# Side-chain replacements in a nanobody against a bacterial immunity protein

The target is an immunity protein from a contact-dependent growth inhibition system of Streptomycetaceae. The site addressed here is a largely hydrophobic surface of helices and flanking loops, with a few polar and charged side chains. The binder is a nanobody, a single antibody domain with three binding loops, CDR1 to CDR3. All structures and binding outcomes described here come from computation, not from measurement.

Target sequence: MTPVPPVNRGRSPEELERDAWPDPPADATRLVTTVHALRRRPIGTLTVEDLRRLLGQQVGVPFVLPLALEILRRNPMAEGDLYEGDLLAAVLALPPEVWHASPHLAREARAVLAALPAPPPGRPPAVGAVGQRGLSSSRGPR

Starting nanobody: QVQLQESGGGLVQAGGSLRLSCAASGSISDLSTMGWYRQAPGKQREFVAISVQRATIYAGSVKGRFTISRDNAKNTVYLQMNSLEPEDTAVYYCNVIEDLERYWGQGTQVTVSA

The predicted pose of the binder on its target:
């Protein structure tokens, strides 16, 4: 698989997009203020959770998706703040237009998926108590 | 093209269980992602669980209560939902990603009454 061309990791999504957003309104939600702030940070400083948030809001995708795929290649089950594998889930949730526009990134995503059996996957839910209506559990380490 | 047929939704009391099924027709590889999303009234569609290869991923709100499983010979994914709560009430959508193309089922209603 051919890697994507390097992106200047000292630049922010705002700089890379060449699109300066106005400051968020004073009553903006935590999510909105966070996304605005992340757009102004150099992409090389973004954590797994930062990448998950930007991808989930489809902000800066051409510039942050290559970084996310780099992380997933090393650890497909990388976890931000939500759950094991939440970065991969955010990447897979991207609309098909993203992959159509960037066949090289699509090839990298397919390679990540092909490598999933090699690293240990997340654990299945533990066997739980039987619920009020005959709760059952499943098993199957992966 | 992939066509999806969901079943198993319904009305259940809190604490109860349901099992959703989704059969995919068409060409599906082992690398496909099969999973479930849900949408409650007035909310955006949210991730529930996916299965790909030997990996499973669960949203935090369902981990430990829901179990995804898959029968590749039948191209079918299942969602066993235990310890159901009223906040689990939603339309549940089967989702398949084959070669990064997304396919959605029509949705099946799950209603959990107090």
């Amino acid at each position: 698989m051919t890697p994507v061309p390097p992106v200047n990791r000292g630049r922010s999504p705002e700089e890379l997009e060449r699109d300066a957003w106005p400051d968020p309104p004073a009553d903006a939600t935590r999510l909105v203020t966070t996304v605005h702030a992340l757009r102004r940070r150099p992409i090389g400083t973004l954590t797994v959770e930062d990448l998950r948030r930007l991808l989930g809001q489809q902000v800066g995708v051409p510039f942050v998706l290559p970084l996310a795929l780099e992380i997933l290649r090393r650890n497909p089950m990388a976890e931000g703040d939500l759950y094991e594998g939440d970065l991969l889930a955010a990447v897979l949730a991207l609309p098909p237009e993203v992959w159509h526009a960037s066949p090289h990134l699509a090839r990298e995503a397919r390679a990540v998926l092909a490598a999933l059996p090699a690293p240990p996957p997340g654990r299945p839910p533990a066997v739980g108590a039987v619920g009020q209506r005959g709760l059952s559990s499943s098993r199957g380490p992966r | 093209q992939v066509q999806l047929q969901e079943s198993g939704g319904g009305l259940v009391q809190a604490g109860g269980s349901l099992r959703l099924s989704c059969a995919a027709s068409g060409s599906i590889s082992d690398l496909s992602t099969m999973g479930w999303y849900r949408q409650a009234p007035g909310k955006q569609r949210e991730f529930v669980a996916i299965s790909v290869q030997r990996a499973t991923i669960y949203a935090g709100s369902v981990k430990g209560r829901f179990t995804i499983s898959r029968d590749n010979a039948k191209n079918t994914v299942y969602l066993q939902m235990n310890s159901l709560e009223p906040e689990d009430t939603a339309v549940y959508y089967c989702n398949v990603i084959e070669d990064l193309e997304r396919y959605w089922g029509q949705g099946t209603q799950v209603t959990v009454s107090a």

Residues are numbered sequentially along each chain, not by an antibody scheme. In the starting model, the nanobody's CDR1 touches target Ala114, while CDR2 stretches from target Met77 and Tyr83 to Leu116 and Pro117. CDR3 lies against the helices bearing target Leu92, Trp99, His100 and Arg110.

Each design makes one replacement in the reference, the best sequence so far, and is compared with it. At the outset, the reference is the starting nanobody.

## Design 1: D99G

D99G in CDR3 is predicted to impair binding severely. The nanobody's Asp99 forms a salt bridge with target Arg110, whereas the glycine variant has no reliable bound position. Glycine removes the negative charge and makes the backbone more flexible, and either change could contribute. Asp99 stays.

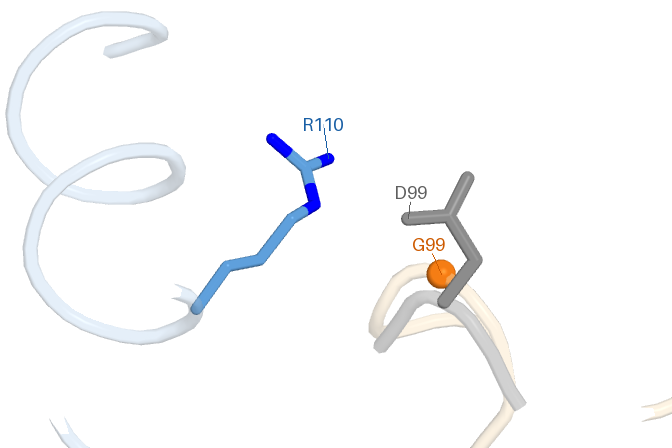
D99G beside target Arg110, with the old side chain in gray, the new one in orange and target residues in blue. Each close-up shows one of several predicted models, with close polar atoms joined by dashes; the description keeps to bonds found in a majority of the models.

## Design 2: E101Q

With E101Q, also in CDR3, predicted affinity is lower. Both glutamate and glutamine hydrogen-bond to target His100, though the nanobody shifts position. Since the bond survives, the loss may reflect a preference for a charged partner near the histidine. The reference keeps Glu101.

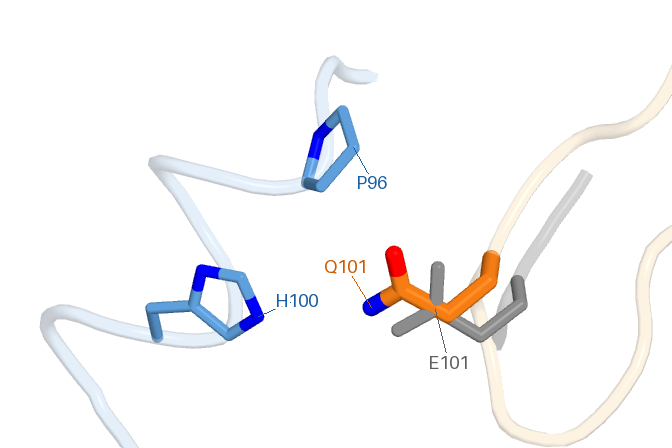
E101Q with target Pro96 and His100.

## Design 3: L31M

The CDR1 replacement L31M scores below the reference. Leucine rests against target Ala114, and the longer, more flexible methionine also reaches Leu113 as the nanobody moves. An added contact need not help, perhaps because making it disturbs the overall fit. Leu31 is retained.

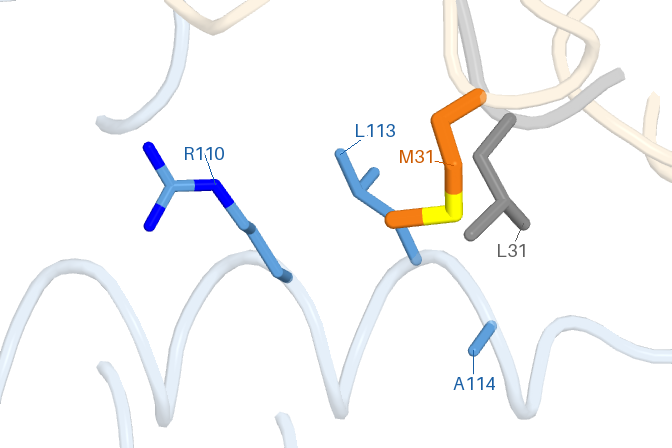
L31M with target Arg110, Leu113 and Ala114.

## Design 4: L31F

The predicted effect of L31F is strongly negative. Where leucine meets target Ala114, phenylalanine introduces a rigid ring, and the complex can no longer be modelled with confidence. Together with the methionine result, this suggests that leucine's compact, branched shape matters beyond its hydrophobicity. The replacement is dropped.

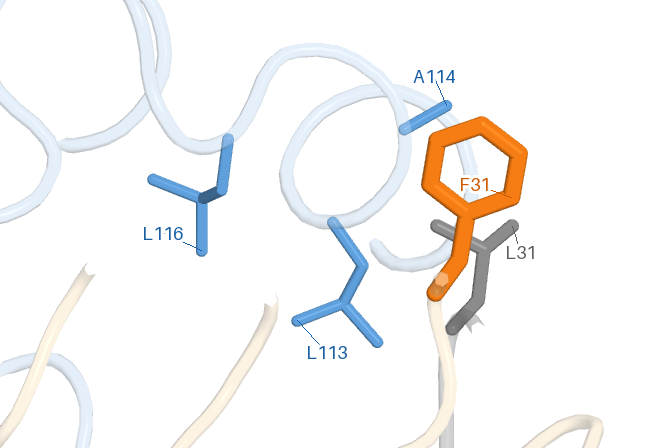
L31F with target Leu113, Ala114 and Leu116.

## Design 5: Y58V

Y58V in CDR2 lowers predicted affinity. Tyrosine and valine both only graze target Tyr83, but the nanobody shifts and its Gln53 loses contact with target Leu116. The tyrosine may help by supporting the position of CDR2, and it remains in the reference.

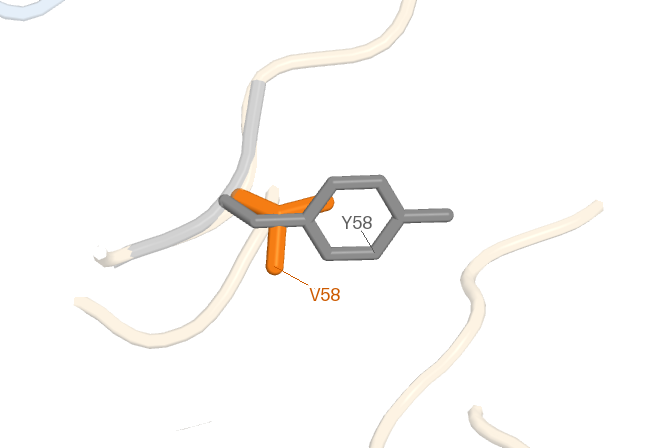
Y58V, with the earlier nanobody superimposed on the new pose and no target residue near enough to show.

## Design 6: I50V

I50V, in CDR2, scores far below the reference. Isoleucine makes only a glancing contact with target Leu92, yet removing one methyl group leaves the binding arrangement uncertain. So faint a contact does not explain the size of the loss. Ile50 is kept.

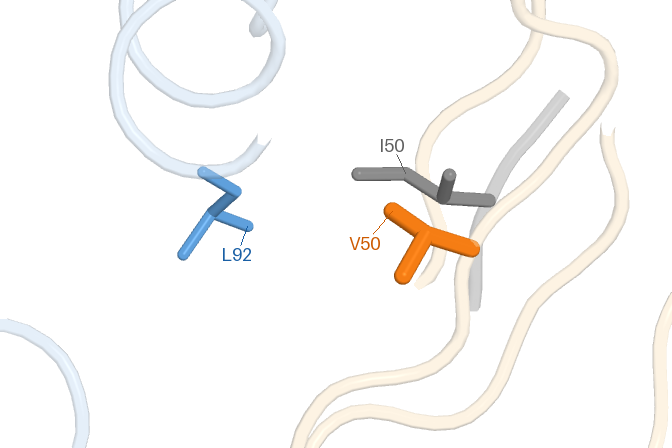
I50V beside target Leu92.

## Design 7: R54A

R54A in CDR2 is predicted to improve binding. Arginine lies against target Pro117. Alanine keeps that contact and, as the nanobody resettles, adds a hydrogen bond between its own backbone and that of Pro117. The nanobody's Gln53 also gains contact with target Pro119.

A small side chain plausibly lets the two backbones approach each other, and this proline-rich loop offers little to complement arginine's charge. This design becomes the reference.

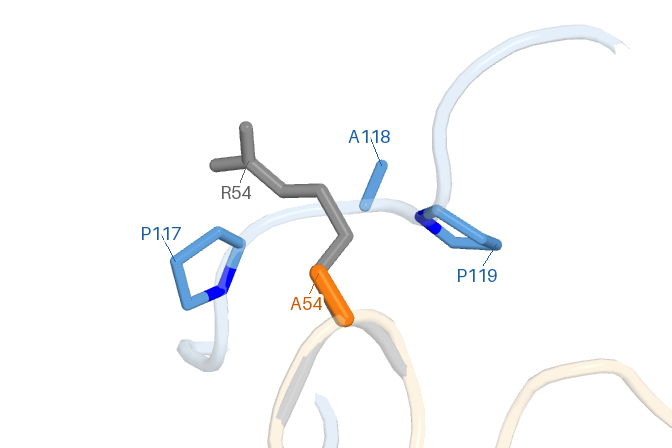
R54A with target Pro117, Ala118 and Pro119, the earlier nanobody superimposed on the new pose.

## Design 8: E98I

Predicted affinity is higher with E98I in CDR3. Neither glutamate nor isoleucine makes a stable contact with the target, and the gains appear elsewhere. The nanobody's Asp30 now touches target Pro119, while its Gln53 meets target Ala118 and hydrogen-bonds to the backbone of Ala114.

The effect is presumably indirect: exchanging a charge for a branched hydrophobic group may alter how the binding loops sit together. E98I joins R54A in the reference.

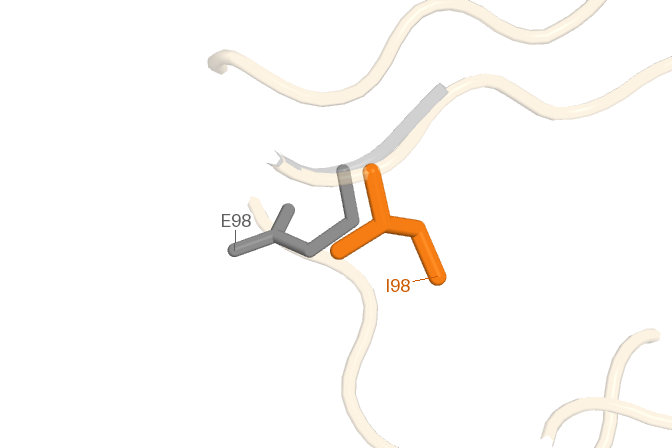
E98I, with no target residue close enough to be drawn.

## Design 9: L100Y

L100Y in CDR3 has a large negative predicted effect. Leucine nestles among target Trp99, Ala106, Ala109 and Arg110, whereas the tyrosine variant cannot be placed reliably. This mostly nonpolar pocket may not accommodate a long ring ending in a hydroxyl group. The reference is unchanged.

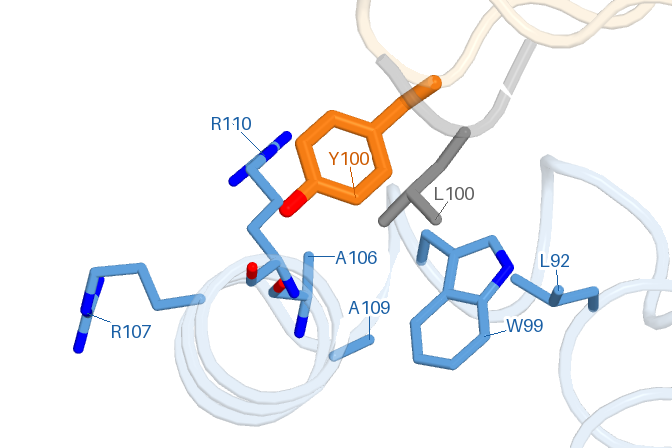
L100Y overlaid on the reference pose, with target Leu92, Trp99, Ala106, Arg107, Ala109 and Arg110.

## Design 10: Q53F

The CDR2 replacement Q53F is predicted to impair binding greatly. In the current reference, glutamine hydrogen-bonds to the backbone of target Leu113 and Ala114 and lies along Leu116, Ala118 and Pro119. With phenylalanine, no dependable complex emerges. Its ring cannot donate a hydrogen bond, which probably leaves the target's backbone carbonyls without a partner. It is not adopted.

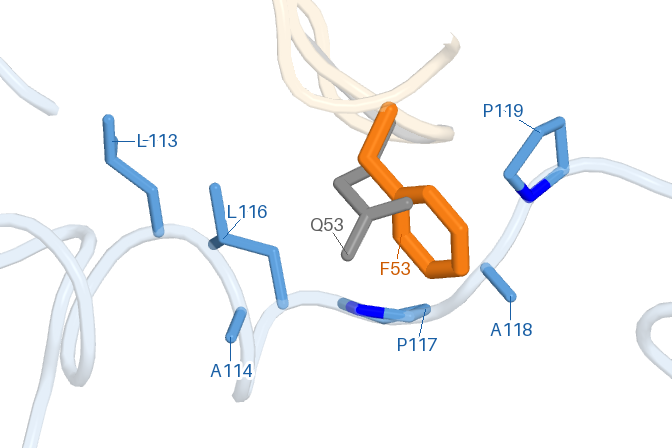
Q53F overlaid on the reference pose, with target Leu113, Ala114 and Leu116 through Pro119.

## Design 11: I50W

With I50W, predicted affinity is much lower. Tryptophan presses against target Ala89 and Leu92, where isoleucine only brushes Leu92. However, the nanobody's Phe47 loses its contact with target Ala89, and its Gln53 loses the bond to the Ala114 backbone.

The large ring seems to make contacts at the expense of others. Valine also fares badly, so this position may need a closely matched size, and Ile50 stays.

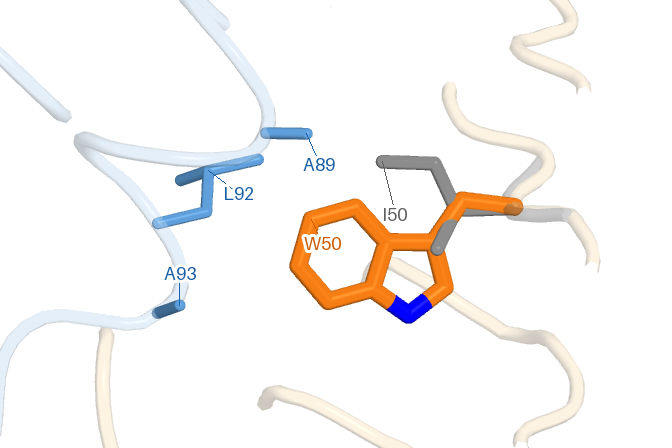
I50W with target Ala89, Leu92 and Ala93.

## Design 12: I57L

I57L in CDR2 scores well below the reference, by a large margin. Isoleucine fits against target Met77, Tyr83, Gly85 and Leu88, but the leucine variant yields no trustworthy bound structure. The two side chains have the same atoms and differ in where they branch, so this patch appears sensitive to shape. Ile57 is retained.

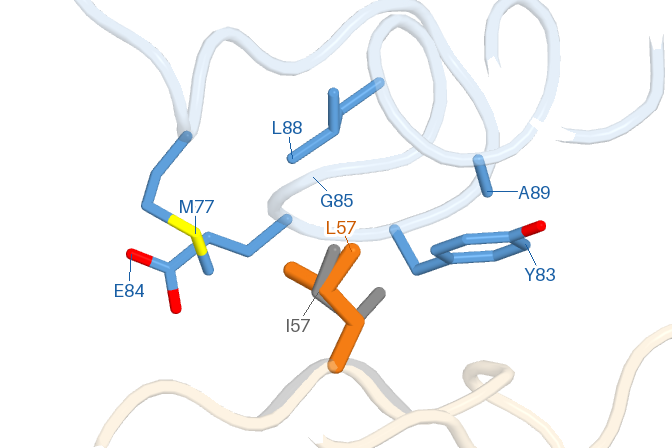
I57L overlaid on the reference pose, with target Met77, Tyr83, Glu84, Gly85, Leu88 and Ala89.

## Design 13: L100A

The predicted effect of L100A is sharply negative, and the nanobody's placement becomes uncertain. Alanine is probably too short to fill the space that leucine occupies between target Trp99, Ala106, Ala109 and Arg110. Read alongside tyrosine, it suggests that the pocket needs a side chain of intermediate size. Leucine stays.

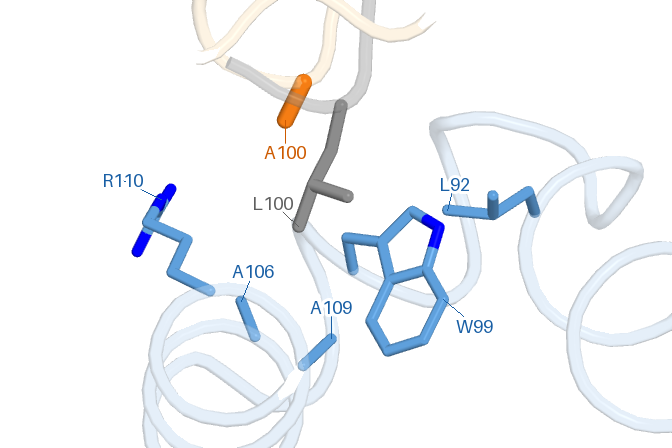
L100A overlaid on the reference pose, with target Leu92, Trp99, Ala106, Ala109 and Arg110.

## Design 14: Q53R

Q53R scores above the reference. Arginine preserves glutamine's hydrogen bond to the backbone of target Ala114 and its contacts with Leu116 and Ala118. It gives up the bond to target Leu113 and the contact with Pro119, so the contacts alone do not account for the gain.

Unlike phenylalanine, both glutamine and arginine are flexible hydrogen-bond donors. Arginine's positive charge may also suit the carbonyl oxygens exposed at the end of this target helix. The reference now carries Q53R, R54A and E98I.

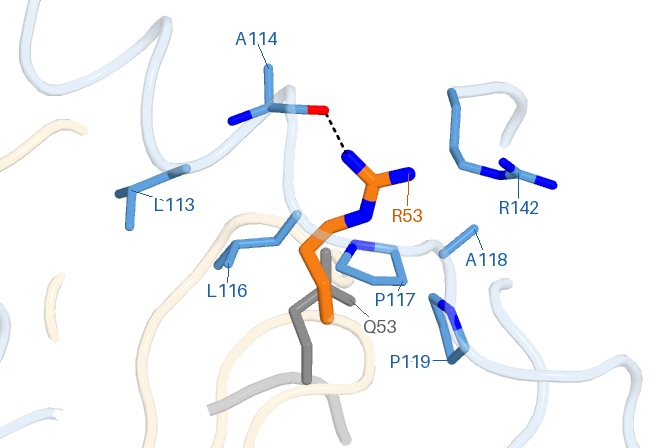
Q53R with target Leu113, Ala114, Leu116 through Pro119, and Arg142.

## Design 15: L100E

Predicted affinity falls steeply with L100E. Leucine's fit against target Trp99, Ala106, Ala109 and Arg110 gives way to a complex too uncertain to interpret. Although Arg110 is nearby, putting a carboxylate into a largely hydrophobic pocket is likely to be costly. The reference keeps Leu100.

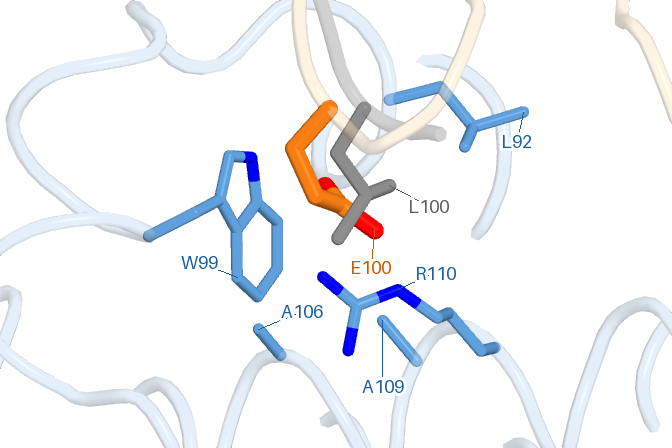
L100E overlaid on the reference pose, with target Leu92, Trp99, Ala106, Ala109 and Arg110.

## Design 16: A55M

A55M in CDR2 leaves predicted binding about the same. Alanine touches target Leu116, and methionine extends to Pro76, Met77 and Leu88 as well, with a shift of the nanobody. The added packing may be offset by that movement or by the cost of ordering a flexible side chain. Ala55 is kept.

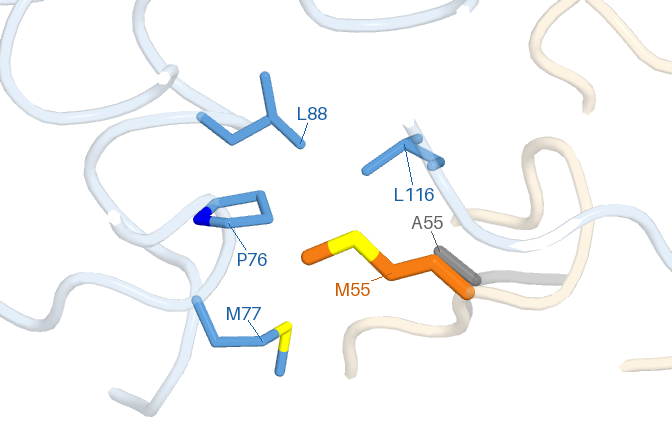
A55M with target Pro76, Met77, Leu88 and Leu116.

## Design 17: S51N

S51N, also in CDR2, scores roughly level with the reference. The nanobody shifts, but neither serine nor asparagine holds a lasting contact with the target. That is consistent with a position that tolerates either small polar side chain. Ser51 remains.

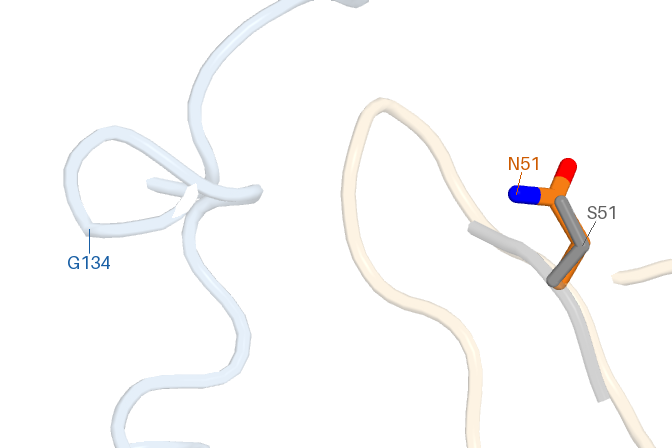
S51N with target Gly134.

## The resulting nanobody

The best overall is design 14, which combines Q53R, R54A and E98I. It scores far above the starting nanobody, and its interface is predicted with confidence.

Final sequence: QVQLQESGGGLVQAGGSLRLSCAASGSISDLSTMGWYRQAPGKQREFVAISVRAATIYAGSVKGRFTISRDNAKNTVYLQMNSLEPEDTAVYYCNVIIDLERYWGQGTQVTVSA

Its model also shows supporting contacts from unchanged residues. Framework Lys63 forms a salt bridge with target Glu84, and framework Phe47 lies against target Tyr83 and Ala89. In CDR3, Ile97 touches target Leu92, and Arg102 hydrogen-bonds to the backbone of target Leu92 and Ala93.

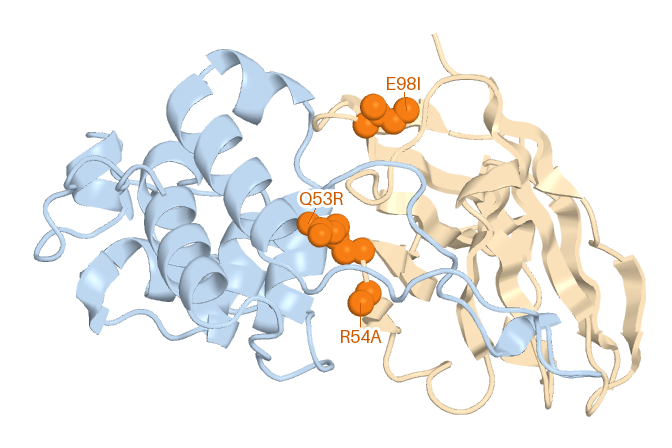
The final complex, with the target in pale blue, the nanobody in pale orange and the side chains that differ from the start as orange spheres.

## What this target wants from a binder

The predictions favor closely fitted aliphatic side chains on the nanobody: Leu100 in the pocket beside target Trp99, Ile57 against target Met77, Tyr83, Gly85 and Leu88, and Leu31 at target Ala114. Ile50 is also preferred despite its light contact. Alongside these, they favor acidic residues in CDR3, with Asp99 paired to target Arg110 and Glu101 to target His100.

Along the target stretch from Ala114 to Pro119, the models favor bonds to the backbone. These come from a flexible donor at nanobody position 53, with arginine the best tried, and from the main chain of a small residue at 54. Isoleucine is preferred to glutamate at nanobody position 98, apparently indirectly, while 51 and 55 tolerate the alternatives tried.

The predictions argue against aromatic rings at nanobody positions 31, 50, 53 and 100, against shrinking 50, 58 or 100, against a negative charge at 100, and against removing the one at 99 or 101. Even moving a branch point at 57 is costly in the models, and extra hydrophobic contact is not enough by itself to raise predicted affinity.